A binder for this site on a bacterial cupin type-2 domain-containing protein has to cover nonpolar side chains while accommodating the charges that lie among them. One target helix presents leucines beside glutamate, aspartate and arginine, and neighboring strands and loops add valine, isoleucine, proline and lysine. Burying the hydrocarbon can be favorable, but a polar group stripped of water generally needs a new partner.

The target sequence was: MEVVRLWEEEGVTVPEPYHRHIKIVLAPDKRNVAEITFSHVAIYPHGKTDYHSHDRPELIIVTAGRGKSICDGREIQVEPDMALWAKAGEKHQMINECDEMMKLLTVFTPAYRAEDLLGGILEAARKDS

The starting design, a 63-residue minibinder, was: SRSGRPFTPEERRRLRRILRRYRRWFREARRKGDEALYQLVVQVLSFFSGFSRAEIRRFLDLL

Structure prediction before any mutation:
Amino acid sequence: MEVVRLWEEEGVTVPEPYHRHIKIVLAPDKRNVAEITFSHVAIYPHGKTDYHSHDRPELIIVTAGRGKSICDGREIQVEPDMALWAKAGEKHQMINECDEMMKLLTVFTPAYRAEDLLGGILEAARKDS
Amino acid sequence: SRSGRPFTPEERRRLRRILRRYRRWFREARRKGDEALYQLVVQVLSFFSGFSRAEIRRFLDLL
């Protein structure tokens, strides 16, 4: 059994315009997990992700904060205990509309290597900065 | 903690491999004096290598 205390994990702070803290916890190149890529994401107050898609599905669970998800032009209000299933190729964006951190647990299947997932996230922020 | 001791050849190879993806950003940060970009590179190398940020800064200083 692999046990991780997420509050003890280190991550990387993605710079503006997509200011958030990402902890990639389980991946092929993190703790040798081949089946999924699991991350904890903390979006700063009034922060957002980019509007993007992946070549595989993503499960997104909201554990704290409130705001909206933009999905293929539709707005969906989000709050704790919501789960969102972003299909492969489906563009989506998470927007924190509150004065607290928005916290997400995210799962990709099949797994990305953490190097590839983080690399893409940081490239997007650098491109749009 | 490994503060101050030399990196092994294996550790240097691992750090150089990770840096390869971010080498353009490291060079840009050094050239422009962009402290925020430099700290981003330090964060990423620390995240994947497990070395502290201080250790990563020493590694980068030797390049």

All structures and binding outcomes described here were computed from models of the complex, and none was measured. At the start, the binder's first helix set Arg17, Arg21 and Glu28 against the target's Glu115, Asp116 and Arg126, respectively, with Trp25 lying over the target's Leu122. The second helix supplied the nonpolar Leu37, Leu40, Phe47 and Phe48, while its Gln43 hydrogen-bonded to the backbone of the target's Thr13. Each step altered the best design so far and was compared with it.

The first step, Trp25→Tyr, was predicted to boost binding. Like tryptophan, tyrosine rested against the target's Leu122, Glu123 and Arg126, but it also formed a hydrogen bond to Glu123. The binder's Arg21 and Tyr22 gained polar contacts with the target's Glu115 as well. A ring that both covered the helix and satisfied a carboxylate probably suited this mixed surface, and Tyr25 was carried forward.

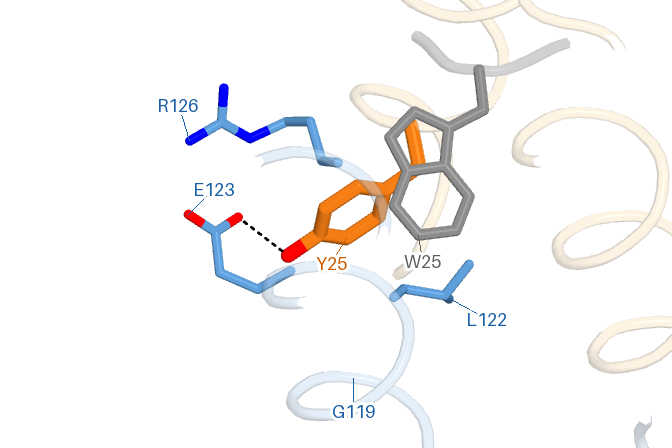
Trp25→Tyr beside the target's Leu122, Glu123 and Arg126, with the old side chain gray, the new one orange and target residues blue. Only one of the repeated predictions is pictured each time, with dashes for its possible hydrogen bonds; the text counts only contacts that most of the models share.

With Phe47→Trp, computed binding went down sharply. Phenylalanine had sat among the target's Ile24, Lys30, Ala114 and Leu118, whereas the tryptophan variant could not be placed reliably on the target. The fused ring may have been too broad for this space.

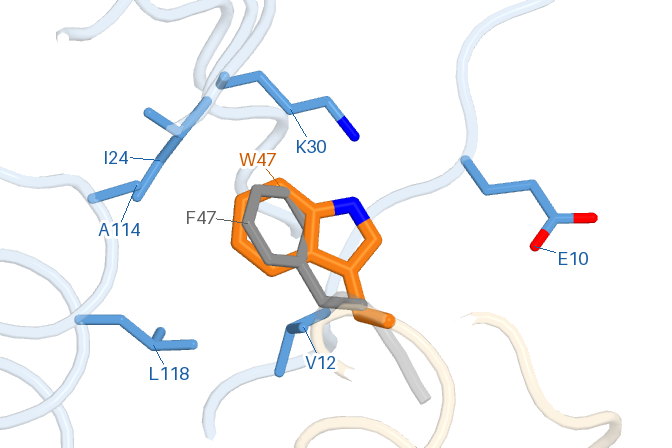
Phe47→Trp with the target's Ile24, Lys30, Ala114 and Leu118.

Leu37→Phe left predicted binding about the same. Leucine had touched the target's Arg126, and the ring extended this contact to Ala125 and Ser129, but the binder's Tyr22 lost its backbone hydrogen bond. The extra coverage brought no clear return, and leucine stayed.

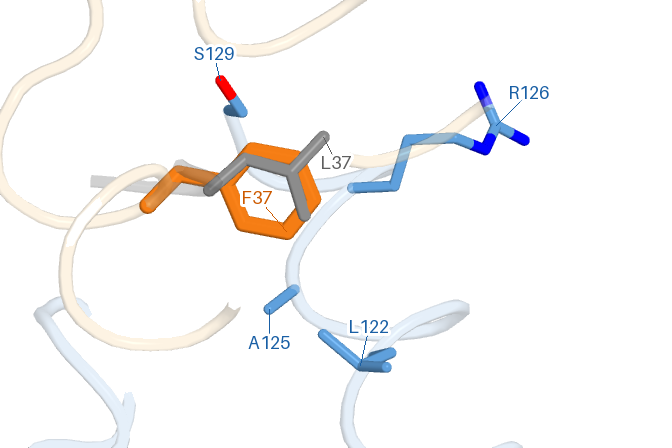
Leu37→Phe with the target's Ala125, Arg126 and Ser129.

Tyr22→Phe was predicted to be tolerated, without advantage, and was not adopted. Removing the hydroxyl broke the hydrogen bond to the backbone of the target's Glu115, while the ring remained against Leu122. That bond therefore appeared dispensable.

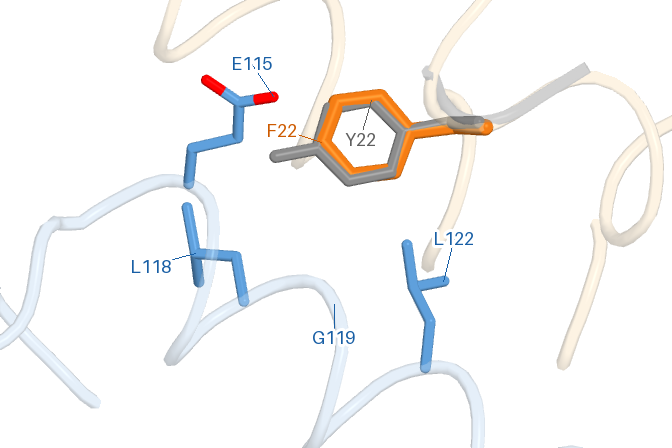
Tyr22→Phe with the target's Glu115 and Leu122.

The pair Leu37→Met + Gln43→Met was predicted to be highly damaging. Leucine had met the target's Arg126, and glutamine had lain against Val12 while bonding to the Thr13 backbone. No dependable arrangement of the new complex emerged. Methionine cannot reproduce an amide's hydrogen bonding, which offers one explanation, but neither replacement was tested alone.

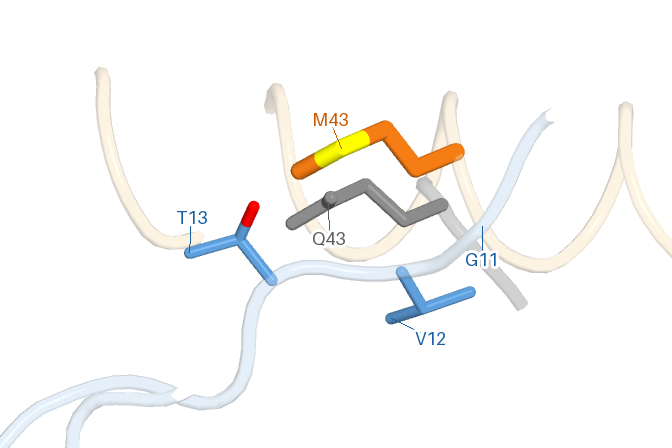
Gln43→Met with the target's Gly11, Val12 and Thr13.

For Tyr22→Phe + Tyr25→Phe, computed binding fell steeply. Phe25 kept the tyrosine's nonpolar contacts but could not bond to the target's Glu123. Phe22 shifted from the target's Leu122 to Gly119, and the binder's Arg21 switched its salt bridge from Glu115 to Glu123. Since Tyr22→Phe alone had been tolerated, the Tyr25 hydroxyl was the likelier loss, although removing both hydroxyls may have compounded the effect.

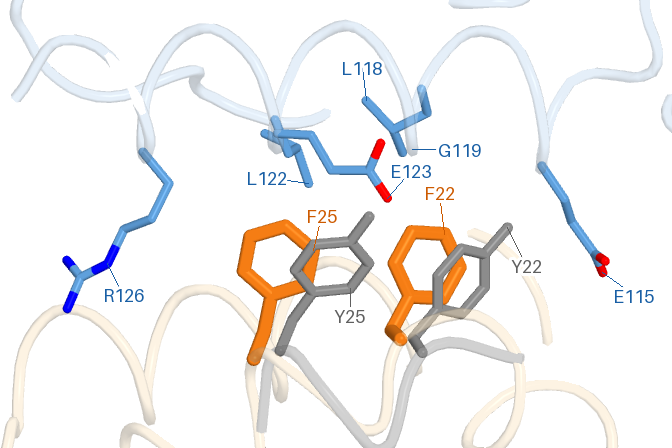
Tyr22→Phe + Tyr25→Phe with the target's Glu115, Gly119, Leu122 and Glu123.

Glu28→His + Leu37→Phe was predicted to be advantageous. Histidine gave up glutamate's salt bridge with the target's Arg126, but stayed against that residue and hydrogen-bonded to Ser129. Phe37 spread across the target's Leu122, Ala125, Arg126 and Ser129. Because phenylalanine alone had made little difference, the gain presumably came from histidine or from the two rings jointly covering the end of the target helix. Both were carried forward.

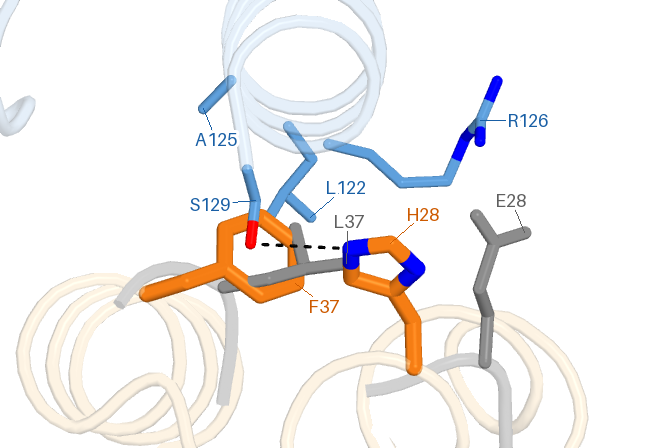
Glu28→His + Leu37→Phe with the target's Leu122, Ala125, Arg126 and Ser129.

After Arg24→Lys, computed binding was essentially unchanged. Lysine preserved the salt bridge with the target's Glu123 and avoided arginine's close approach to the like-charged Arg126. Either long, basic side chain seemed adequate, and arginine remained.

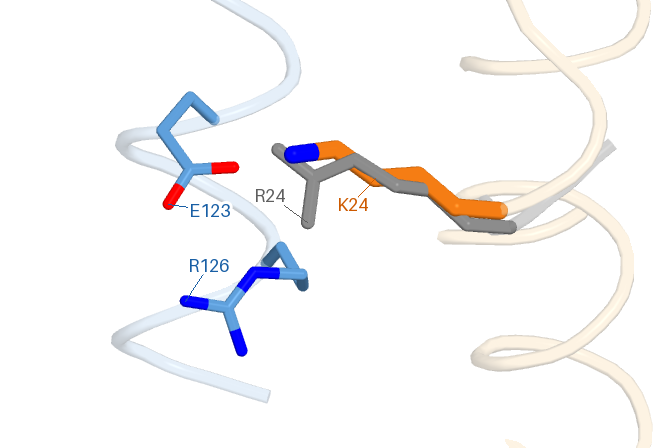
Arg24→Lys with the target's Glu123 and Arg126.

Arg24→Asn was predicted to diminish binding greatly. The short, neutral amide made no lasting contact with the target, so the salt bridge to Glu123 disappeared. The binder's Asp34 and Phe37 also lost touch with the target's Ser129. Together with the lysine result, this suggested that position 24 needed a positive charge with enough reach.

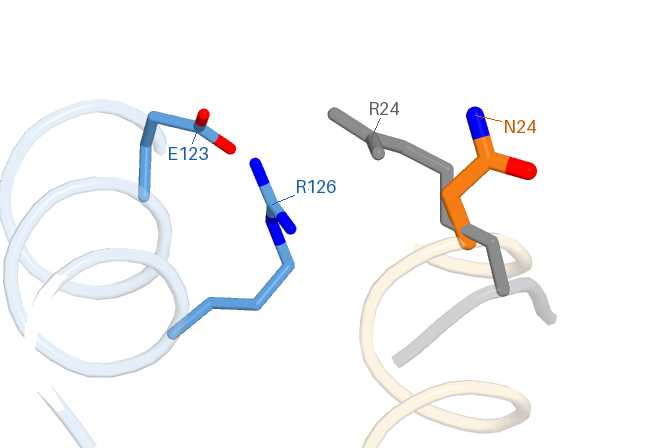
Arg24→Asn with the target's Glu123 and Arg126.

Computed binding went down with Lys32→His + Leu40→Ala. Lysine had only grazed the target's Ser129, and histidine found no stable partner. Leucine had spanned the target's Val12 and Leu122, whereas alanine reached only Pro15, and the binder's Val44 also left Leu122. Lost nonpolar filling was a plausible cause, though the pairing prevented firm attribution.

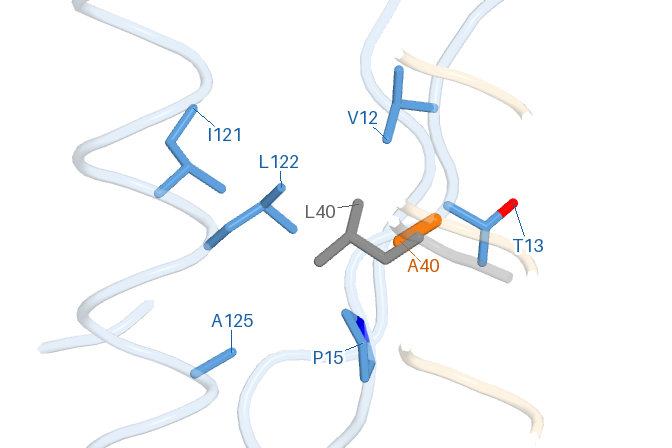
Leu40→Ala with the target's Val12, Pro15 and Leu122.

Phe37→Asp was predicted to be severely damaging. The ring had covered the target's Leu122, Ala125, Arg126 and Ser129, and without it the model could not settle on a binding position. Despite the nearby arginine, a small carboxylate was probably a poor match for a surface that had accepted leucine and phenylalanine.

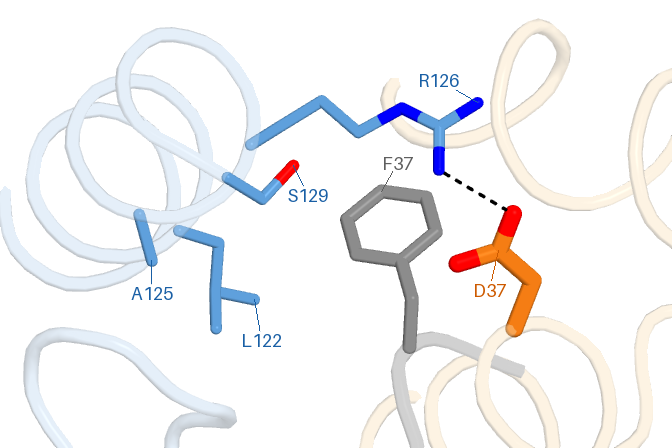
Phe37→Asp with the target's Leu122, Ala125, Arg126 and Ser129.

Phe47→Tyr had no appreciable effect on predicted binding and was not retained. Both rings contacted the target's Lys30, Ala114 and Leu118, and the hydroxyl gained no bond. The space apparently accommodated a six-membered ring with a small addition more readily than it had tryptophan.

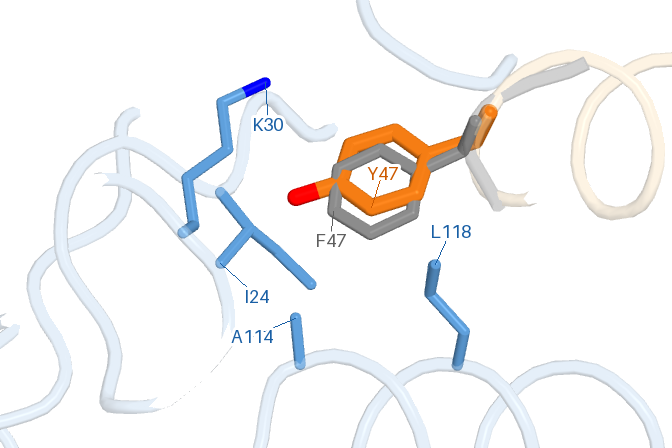
Phe47→Tyr with the target's Lys30, Ala114 and Leu118.

A large drop in computed binding followed Leu40→Val. Valine kept contact with the target's Leu122 but exchanged Val12 for Pro15, while the binder's Asp34 and Phe37 came away from the target's Ser129. A shorter side chain branched close to the backbone may have changed how the second helix sat, so nonpolar character alone seemed insufficient.

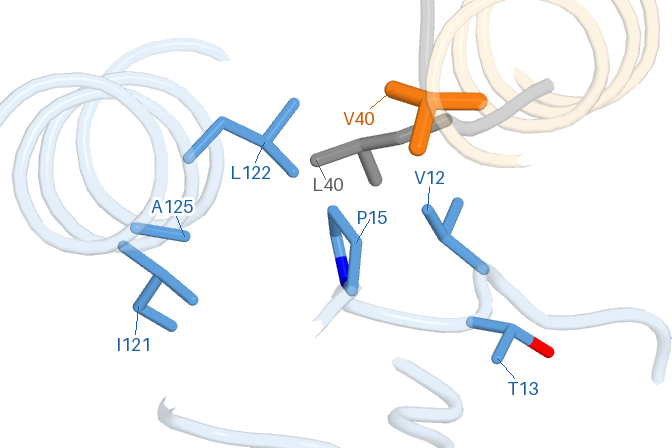
Leu40→Val with the target's Val12, Pro15 and Leu122.

Val41→Gln was predicted to diminish binding. Both residues merely brushed the target's Leu122, so their own contacts explained little. However, the binder's Tyr22 lost contact with that leucine and Phe37 with the target's Ser129, hinting that the longer polar side chain disturbed its neighbors.

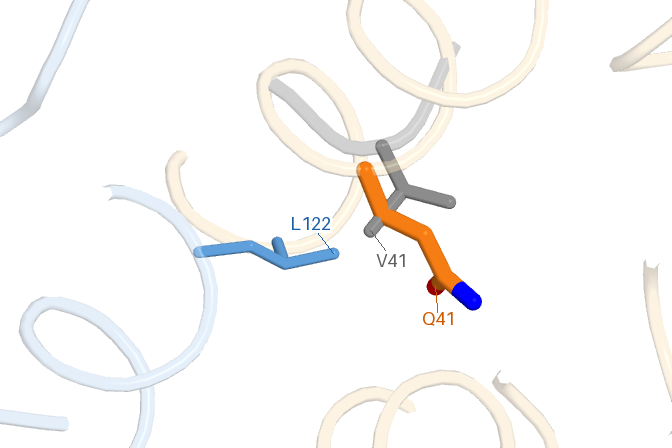
Val41→Gln with the target's Leu122.

With His28→Tyr + Phe47→Glu, predicted binding declined. Tyr28 retained the contact with the target's Arg126 and the hydrogen bond to Ser129, but nestled less closely against the serine. Glu47 formed a salt bridge with the target's Lys30 and still touched Leu118, while losing Ala114. The ion pair may not have repaid the loss of a ring and the desolvation of a charge, although Tyr28 could also have contributed.

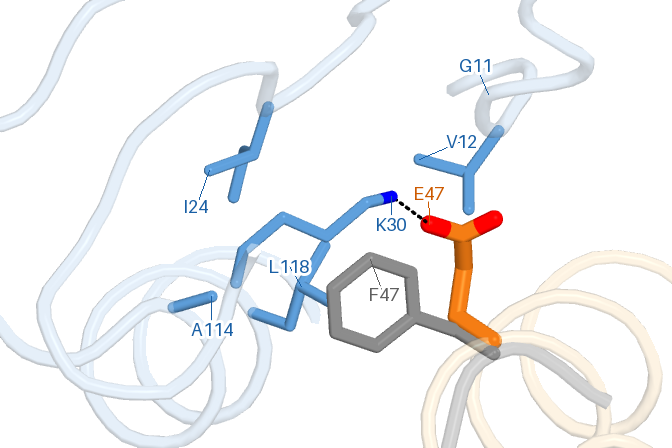
Phe47→Glu with the target's Lys30, Ala114 and Leu118.

Computed binding went up with Phe48→Met. Methionine met the same target residues, Glu115 and Leu118, and the gains appeared elsewhere. The binder's Arg21 recovered its salt bridge with the target's Asp116, Tyr22 bonded again to the Glu115 backbone, and Leu40 reached Pro15. The flexible side chain may have let both binder helices settle more closely, and Met48 was carried forward.

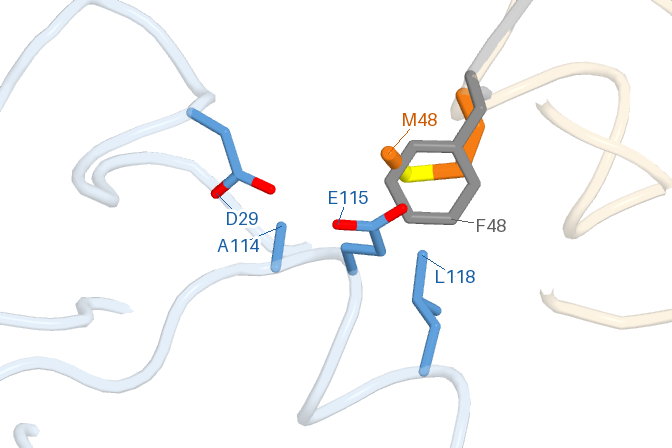
Phe48→Met with the target's Ala114, Glu115 and Leu118.

Asp34→Ser + Leu40→Ile was predicted to be damaging. Serine lost the hydrogen bond from this binder loop to the target's Ser129. Isoleucine only skimmed the target's Val12 and Thr13, where leucine had engaged Val12, Pro15 and Leu122. The binder's Tyr25 and His28 also lost their hydrogen bonds to the target. Either replacement could have loosened the fit.

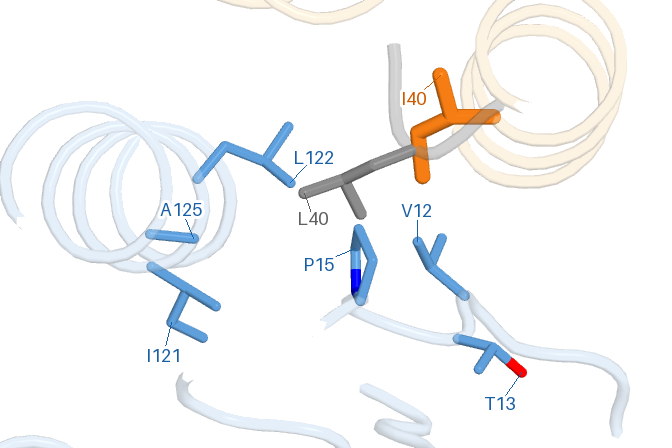
Leu40→Ile with the target's Val12, Thr13, Pro15 and Leu122.

On its own, Asp34→Ser was predicted to diminish binding strongly. The bond to the target's Ser129 again vanished, as did the binder's Tyr25 bond to Glu123 and its Phe37 contact with Leu122. Aspartate, a longer and stronger hydrogen-bond acceptor, may have anchored this end of the interface. Serine alone was thus enough to account for the preceding decline, which could not be pinned on isoleucine.

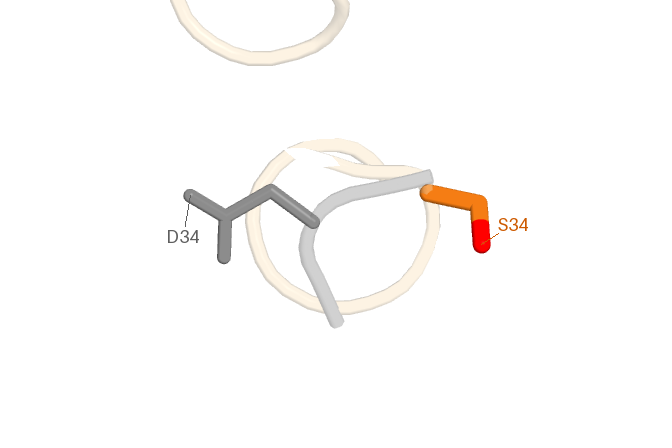
Asp34→Ser, with the old binder laid onto the new pose and no target residue close enough to be drawn.

Arg21→Tyr was predicted to be tolerated, with no clear gain, and arginine was kept. Tyrosine gave up the salt bridge with the target's Asp116 but stayed against Glu115, which the binder's Tyr22 now also lay against. The charge here appeared less important than that at position 24.

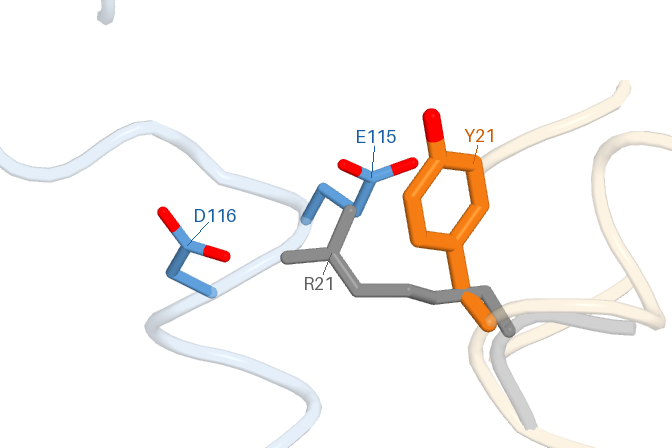
Arg21→Tyr with the target's Glu115 and Asp116.

The best design overall combined Trp25→Tyr + Glu28→His + Leu37→Phe + Phe48→Met. It was predicted to bind far better than the starting design, with a confidently modeled interface.

Its sequence was: SRSGRPFTPEERRRLRRILRRYRRYFRHARRKGDEAFYQLVVQVLSFMSGFSRAEIRRFLDLL

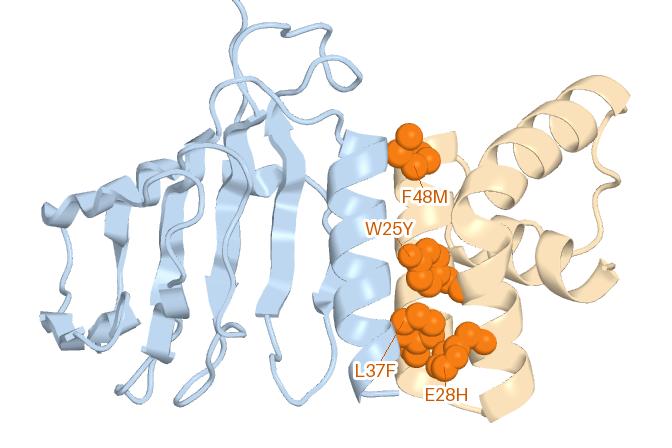
The whole final complex, with the target pale blue, the binder pale orange and the side chains that differ from the start as orange spheres.

Taken together, the predictions favored well-fitted nonpolar side chains over the target's Leu118 and Leu122, bordered by specific polar partners. On the binder's second helix, this meant phenylalanine at 37, leucine at 40, valine at 41, phenylalanine or tyrosine at 47 and flexible methionine at 48. For the target's Glu123, they favored tyrosine at binder position 25 and arginine or lysine at 24. For its Ser129, they favored aspartate at 34 and histidine at 28, the latter tested only alongside Phe37. The binder's Gln43 was probably worth keeping for its backbone hydrogen bond, whereas the charge at 21 and the hydroxyl at 22 each appeared optional. The predictions argued against a carboxylate at 37 and probably at 47, tryptophan at 47, a shorter side chain at 40, glutamine at 41, and short neutral residues at 24 or 34.